# Reading the interface of a minibinder against ribosomal protein bS6

The target is small ribosomal subunit protein bS6 from Bacillota, and the binder is an 82-residue minibinder.

Target sequence: MGAKKASRRPKLGGANMKKYEIMYILNATLEETARKEEVSKLQSILEKNGAKVTDTKEWGVKDLAYPIKKQSKGYYVVLKVSAEAASLKEFDRLAKLDTNVIRHLITVDQD

Starting design: QEEDYFSFSGQLSELFKRAFSAILSALKRSSGKDKKEARIAYRKLLGIAREAVIKGPPSESEVRKKLDELKEKYPKYFIDDQ

Predicted structure:
Amino acid sequence: MGAKKASRRPKLGGANMKKYEIMYILNATLEETARKEEVSKLQSILEKNGAKVTDTKEWGVKDLAYPIKKQSKGYYVVLKVSAEAASLKEFDRLAKLDTNVIRHLITVDQD
Amino acid sequence: QEEDYFSFSGQLSELFKRAFSAILSALKRSSGKDKKEARIAYRKLLGIAREAVIKGPPSESEVRKKLDELKEKYPKYFIDDQ
Repeated sequence: MGAKKASRRPKLGGANMKKYEIMYILNATLEETARKEEVSKLQSILEKNGAKVTDTKEWGVKDLAYPIKKQSKGYYVVLKVSAEAASLKEFDRLAKLDTNVIRHLITVDQD
Repeated sequence: QEEDYFSFSGQLSELFKRAFSAILSALKRSSGKDKKEARIAYRKLLGIAREAVIKGPPSESEVRKKLDELKEKYPKYFIDDQ
């Protein structure tokens, strides 16, 4: 037991860690630099909240079946993450507030 | 219990949440061949959900039809979504 240092990120074991898949869609009008910054920001949110991103696949720009937020295209990213539910809840909350994130889907990753 | 997380920012998120919750519960109960089959059903459910995100929201009746067909093919993994 012993809290030797004030820690903004507790060193809890992996007992509650599970594998998840996150797909999110970014505003396709973002220029490449801004898009890279947004991808990095979203990954950092996960890592700051105790998640471990184990794989990132950028599927690129795709047509949306109908306009979302006046956009007909989106930039798709799929993450594999090891995380506790609380880390995903915070990511979910911030993603819903992020105007660059059009849509997202968080599901348990099954082997 | 509360350890599994699901979120979908599109339409009909509660319909998907219930289906995912049911099959995740079934996966926890399953072993061997049943677990392999449950994973196949899970991947099909995920495909339906991803399609809804990518192509926009299908009508509620279209989503319900696809989910009903999946549940009819794999009934033992969706018992809790009845």

All the structures and outcomes here are computed, and none has been measured.

The starting design lays its N-terminal loop along a target strand, with backbone hydrogen bonds from binder S7 and S9 to target I106 and H104. Binder Y5 sits between the target's sheet and helix, while binder E3 and D4 form salt bridges with target K18. The binder's first helix covers target T107, V108 and Q110. From its second helix, Y42 hydrogen-bonds to the backbone of target V108, R50 pairs with target E21, and V53 rests on target M23 and L105.

## Mutant 1

Changing S to A at position 7 and V to L at position 53 gives a mutant that far outperforms the starting design in silico. Binder A7 trades the serine's hydrogen bond to target D92 for packing and keeps its backbone pairing. L53 still covers target M23 and L105, but also reaches I25, R103 and H104, with a backbone hydrogen bond to R103. The longer side chain plausibly fills this patch better, though neither change is tested alone. Both carry forward.

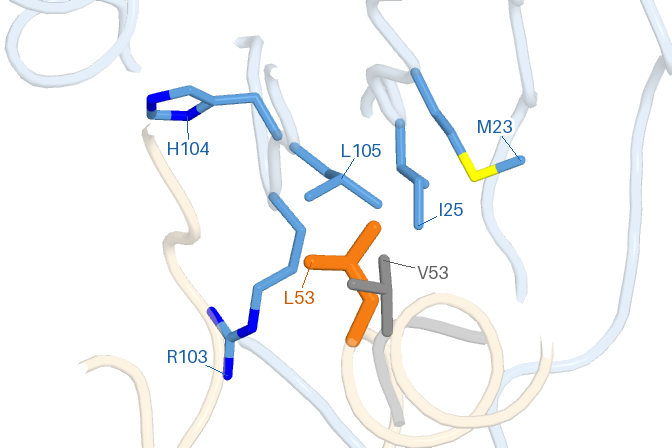
V to L at position 53 beside target M23, I25 and L105, with the old side chain gray, the new one orange and target residues blue. The close-ups each come from a single predicted structure, whose polar contacts are dashed; only those that persist from model to model count as bonds in the text.

## Mutant 2

With S to L at position 9 and K to V at position 55, the design ranks far worse than the best design so far. Binder S9 hydrogen-bonds to the backbone of target H104, which a leucine side chain cannot do, whereas K55 only grazes target A65 and Y66. That makes position 9 the likelier culprit, but the mutant cannot be placed reliably on the target.

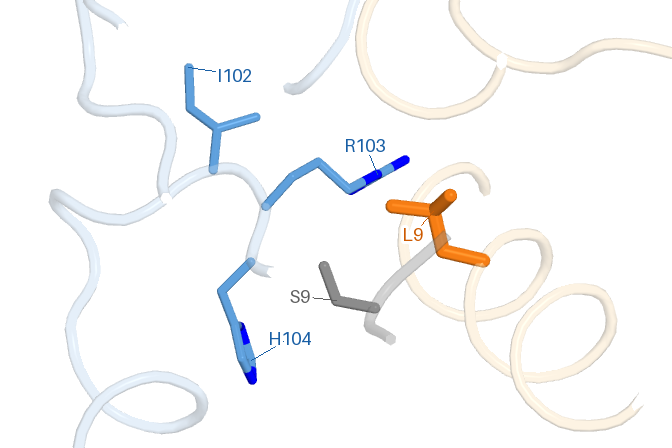
S to L at position 9, overlaid on the earlier pose near target R103 and H104.

## Mutant 3

D to G at position 4 is predicted to be harmful. The aspartate forms a salt bridge with target K18 and leans on V108, while glycine hardly reaches either. Losing those contacts, and perhaps loosening the loop, would account for the drop.

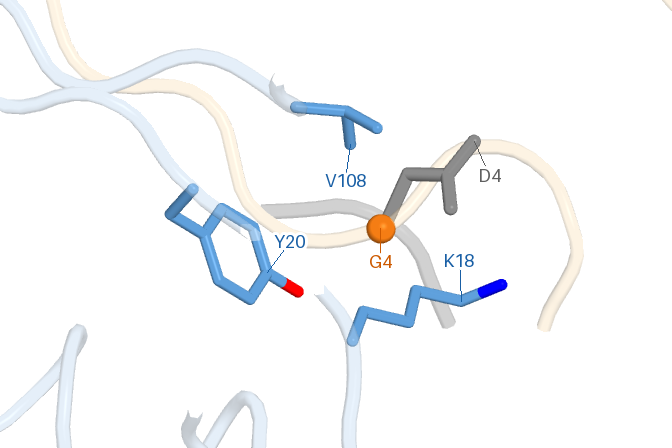
D to G at position 4, with target K18, Y20 and V108.

## Mutant 4

Together, D to H at position 4 and Y to L at position 5 score far below the best design so far. Binder H4 touches target K18 but forms no salt bridge. L5 stays in the tyrosine's site, yet loses target A85 and the hydrogen bond to D92. Each change removes a polar interaction, so both may contribute.

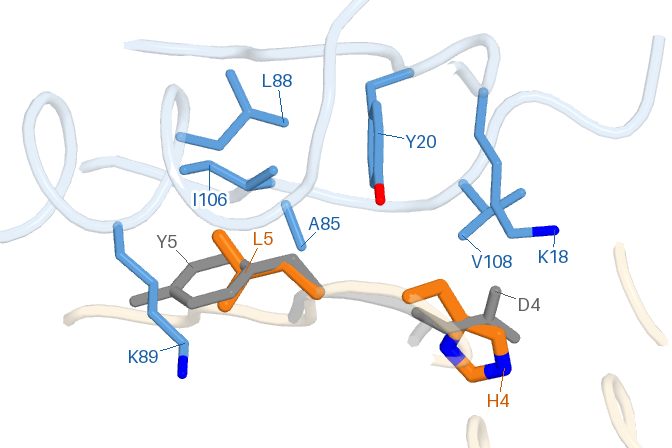
D to H at position 4 and Y to L at position 5, among target K18, Y20, L88 and I106.

## Mutant 5

E to N at position 3 with F to M at position 8 is predicted to be advantageous. By this stage binder E3 holds only a backbone hydrogen bond to target Y20, and N3 gives that up. M8 lies against target L105 as the phenylalanine does, and binder S9 exchanges packing on target H104 for a further hydrogen bond. Flexible methionine may fit more easily, but the contacts offer no clear explanation. Both changes are kept.

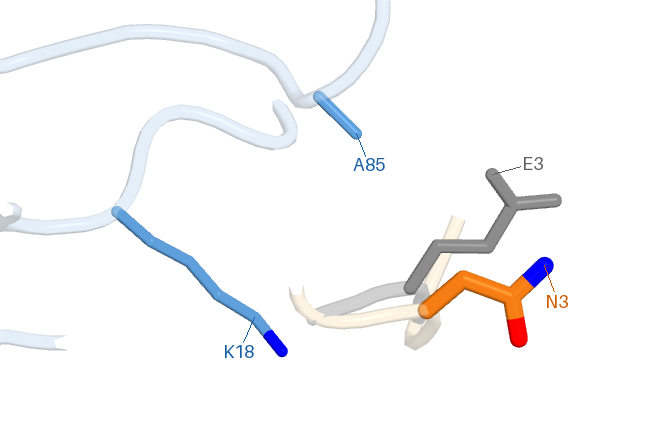
E to N at position 3, near target K18 and A85.

## Mutant 6

The mutant carrying F to A at position 6 and S to L at position 59 underperforms badly in silico. Binder F6 covers target L105 and T107, and alanine is too short to do so. Position 59 makes no lasting target contact as either serine or leucine, so the missing ring is the more obvious suspect, although it is not isolated.

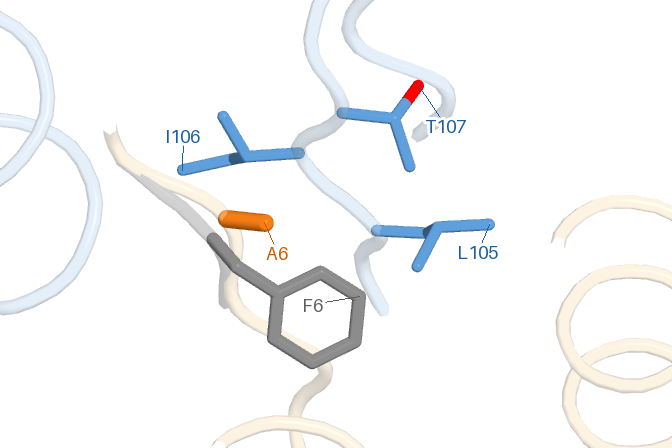
F to A at position 6, over target L105, I106 and T107.

## Mutant 7

Y to Q at position 42 is predicted to be very damaging. Glutamine hydrogen-bonds to target Q110, but the tyrosine's bond to the V108 backbone is gone. Binder F20 and L24 also come away from target T107 and V108 respectively, suggesting that the tyrosine helps seat the first helix.

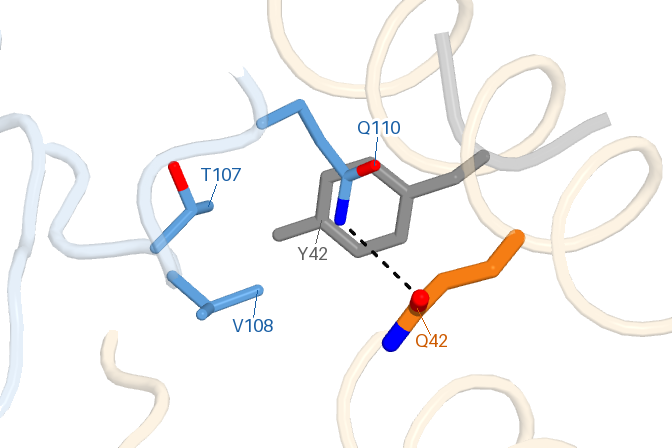
Y to Q at position 42, beside target T107, V108 and Q110.

## Mutant 8

Combining D to V at position 4 with K to A at position 28 ranks far worse. Alanine removes a positive charge close to target K18, which ought to be favorable, but valine removes the carboxylate that pairs with that lysine. No trustworthy pose emerges, though the result fits the other replacements of binder D4.

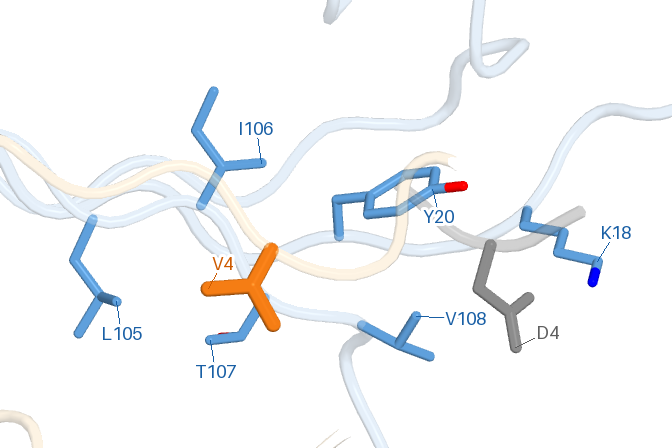
D to V at position 4, overlaid on the earlier pose near target K18, Y20 and V108.

## Mutant 9

F to H at position 6 and S to W at position 59 are predicted to be tolerated, with no real gain, and are not adopted. Binder H6 loses the packing on target L105 and T107, while W59 picks up target Y66. That new contact may offset the loss, or histidine may preserve useful bulk that alanine lacks.

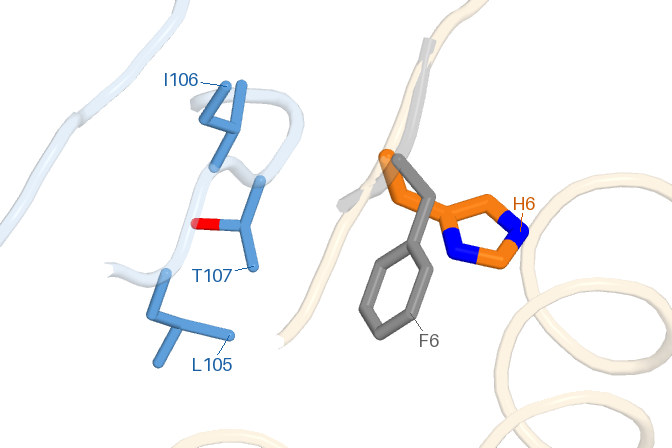
F to H at position 6, with target L105, I106 and T107.

## Mutant 10

Changing Y to W at position 5 scores below the best design so far. Tryptophan touches the same target residues, including Y20, L88 and I106, but makes no hydrogen bond to D92. The site appears to reward the tyrosine hydroxyl as well as aromatic bulk.

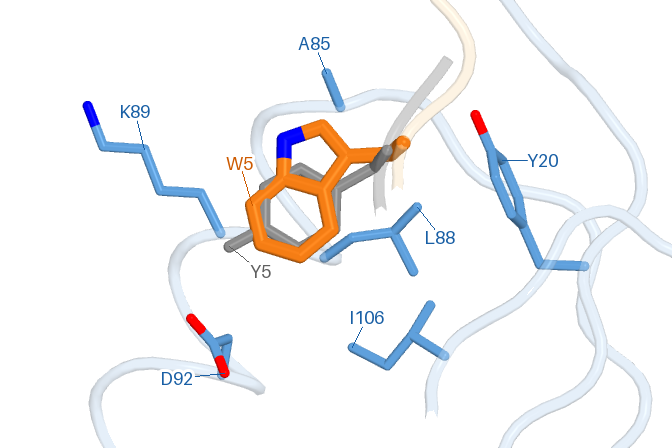
Y to W at position 5, among target Y20, L88, D92 and I106.

## Mutant 11

R to D at position 50 is predicted to be severely harmful. The arginine pairs with target E21 and lies across M23. Aspartate is shorter and would face E21 with a like charge, a likely cause, though the modelled complex is too uncertain to show it.

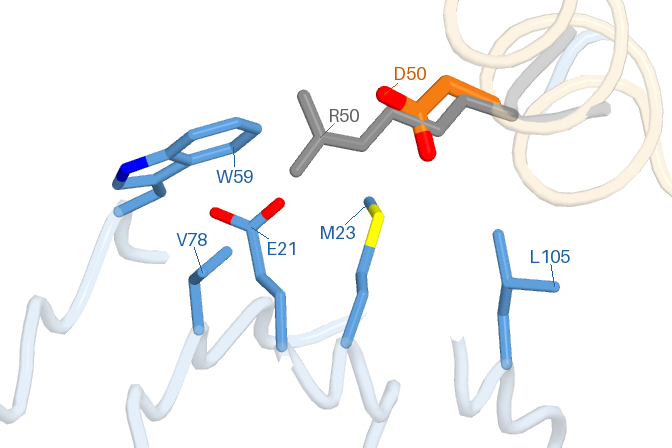
R to D at position 50, overlaid on the earlier pose near target E21 and M23.

## Mutant 12

With I to V at position 54, the mutant outperforms the best design so far in silico. Isoleucine contacts target Y76 and makes a backbone hydrogen bond with A65. Valine gives these up and settles against L64 and I68 in the target's loop, where a smaller branched side chain may fit more comfortably. V54 carries forward.

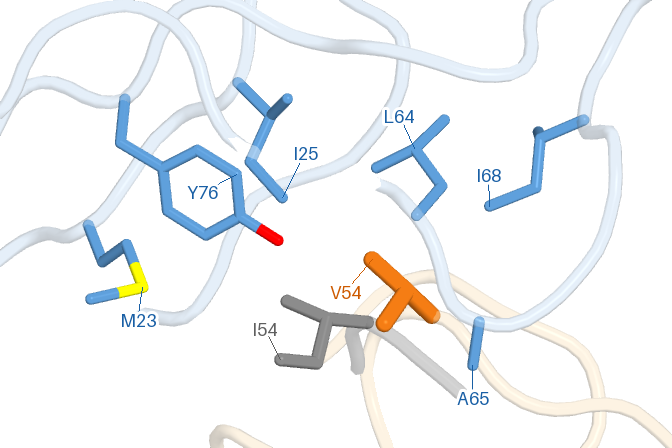
I to V at position 54, among target L64, A65, I68 and Y76.

## Mutant 13

I to V at position 23 plus S to K at position 25 ranks worse. Neither position has a persistent target contact before or after, and a new touch between binder K55 and target A65 hardly explains the result. The cost may lie within the binder's own fold.

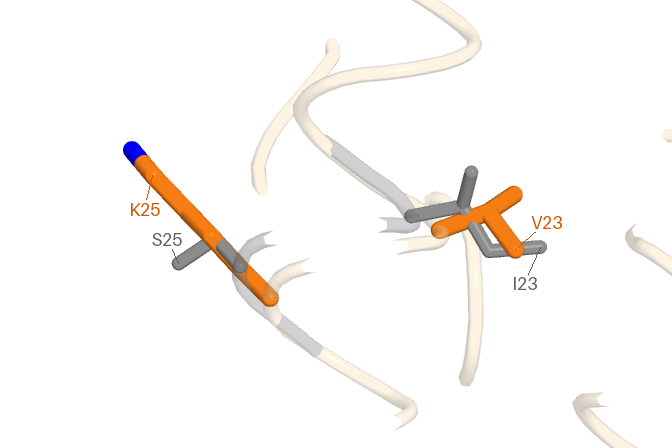
I to V at position 23 and S to K at position 25, with no target residue near enough to draw.

## Mutant 14

S to N at position 13 and R to K at position 43 leave the ranking about level and are not kept. Position 13 stays off the interface, and either basic residue at 43 merely brushes target D111. Binder V54 loses target I68 at no evident cost.

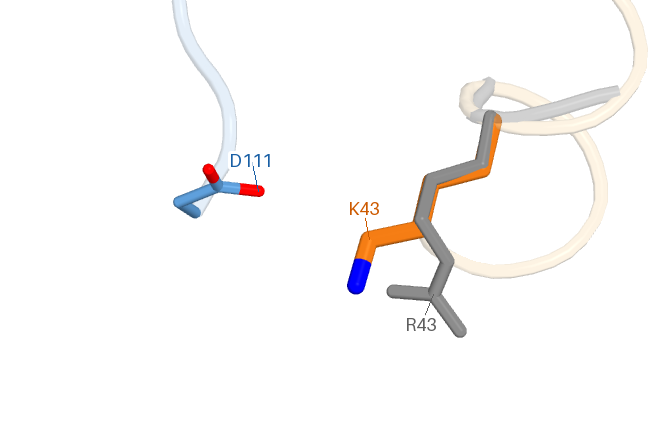
R to K at position 43, near target D111.

## Mutant 15

Y to E at position 42 scores far below the best design so far. The binder shifts: E42 engages target Y66 and forms a salt bridge with R103 in place of the tyrosine's contacts with V108 and Q110. Binder L53 also loses target M23. As with glutamine, new polar contacts seem a poor substitute for the tyrosine's positioning role.

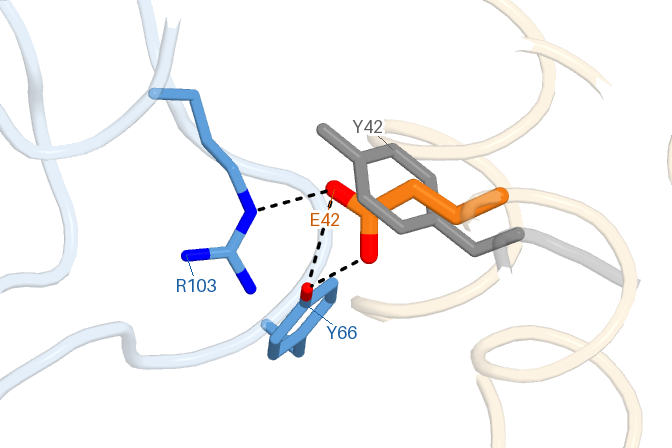
Y to E at position 42 near target Y66 and R103, with the old binder overlaid on the new pose.

## Mutant 16

D to E at position 34 and D to N at position 68 are predicted to be harmless but no help. Both are conservative changes at helical positions that do not consistently meet the target, and neither is retained.

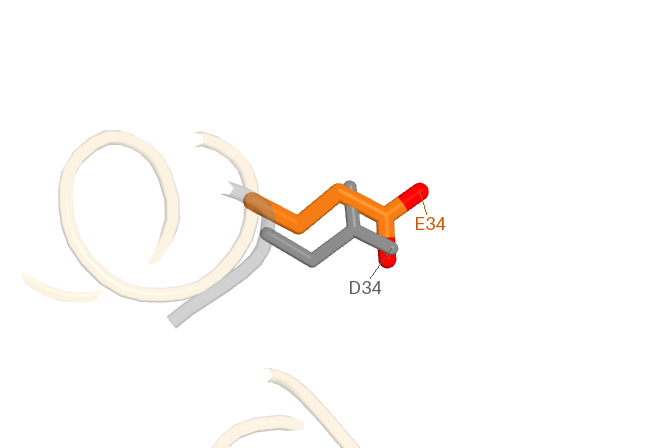
D to E at position 34, with no target residue close enough to show.

## Mutant 17

Pairing E to A at position 14 with R to K at position 43 makes no appreciable difference in silico. Position 14 remains out of contact. This time binder K43 forms a salt bridge with target D111, while V54 loses target I68. The pair is set aside.

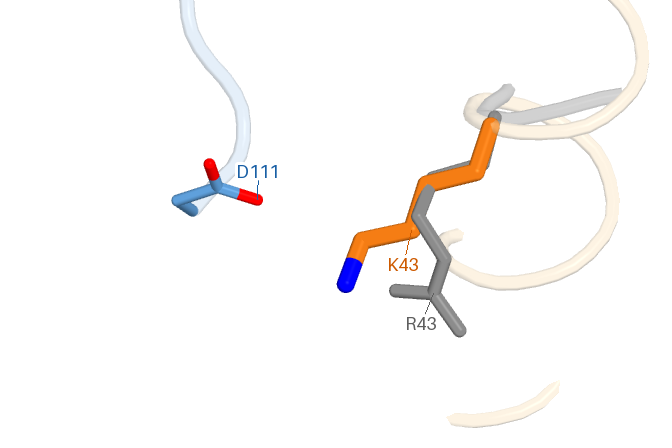
R to K at position 43, alongside target D111.

## Mutant 18

R to K at position 43 with D to N at position 68 scores on a par with the best design so far, which stays unchanged. Binder N68 makes no stable contact and K43 only skims target D111, so that salt bridge looks marginal.

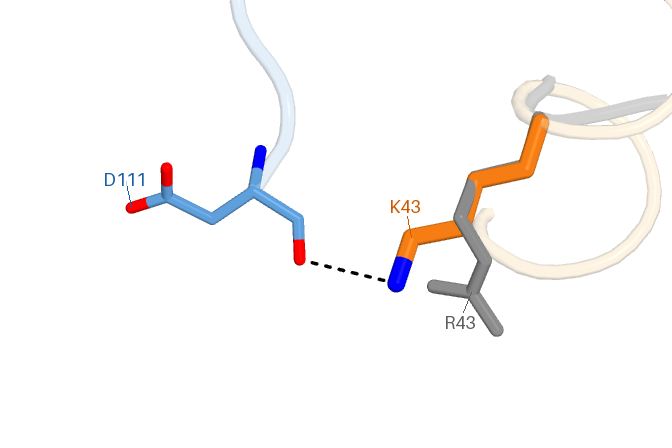
R to K at position 43, shown with target D111.

## The best design and what the target wants

The overall best is mutant 12, which ranks far better than the start and has a confidently predicted interface. It carries E to N at position 3, S to A at 7, F to M at 8, V to L at 53 and I to V at 54.

Final design: QENDYFAMSGQLSELFKRAFSAILSALKRSSGKDKKEARIAYRKLLGIAREALVKGPPSESEVRKKLDELKEKYPKYFIDDQ

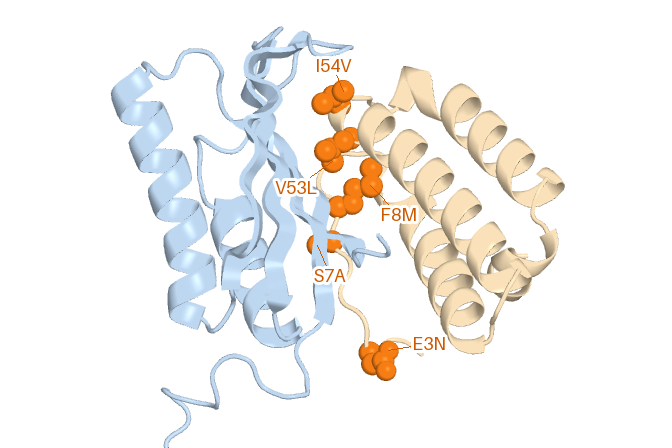
The whole final complex, with the target pale blue, the binder pale orange and side chains that differ from the start as orange spheres.

The predictions favor a binder loop that pairs its backbone with target H104 and I106, with small residues at binder positions 7 and 9. Around it they favor aspartate at 4 for target K18, tyrosine at 5 for packing and for target D92, tyrosine at 42 for the target's V108 backbone, and arginine at 50 for target E21.

Hydrophobic side chains do best when sized to their sites: leucine at binder position 53 over target M23 and L105, and valine at 54 against target L64 and I68. A ring at 6 and methionine at 8 also appear suitable, though the evidence there, as for 3, 7, 9 and 53, comes from paired changes.

The predictions argue against removing the charge at 4, reversing it at 50, or replacing either interface tyrosine, even when the substitute finds new polar partners. Changes away from the interface bring no predicted gain here and can carry a cost.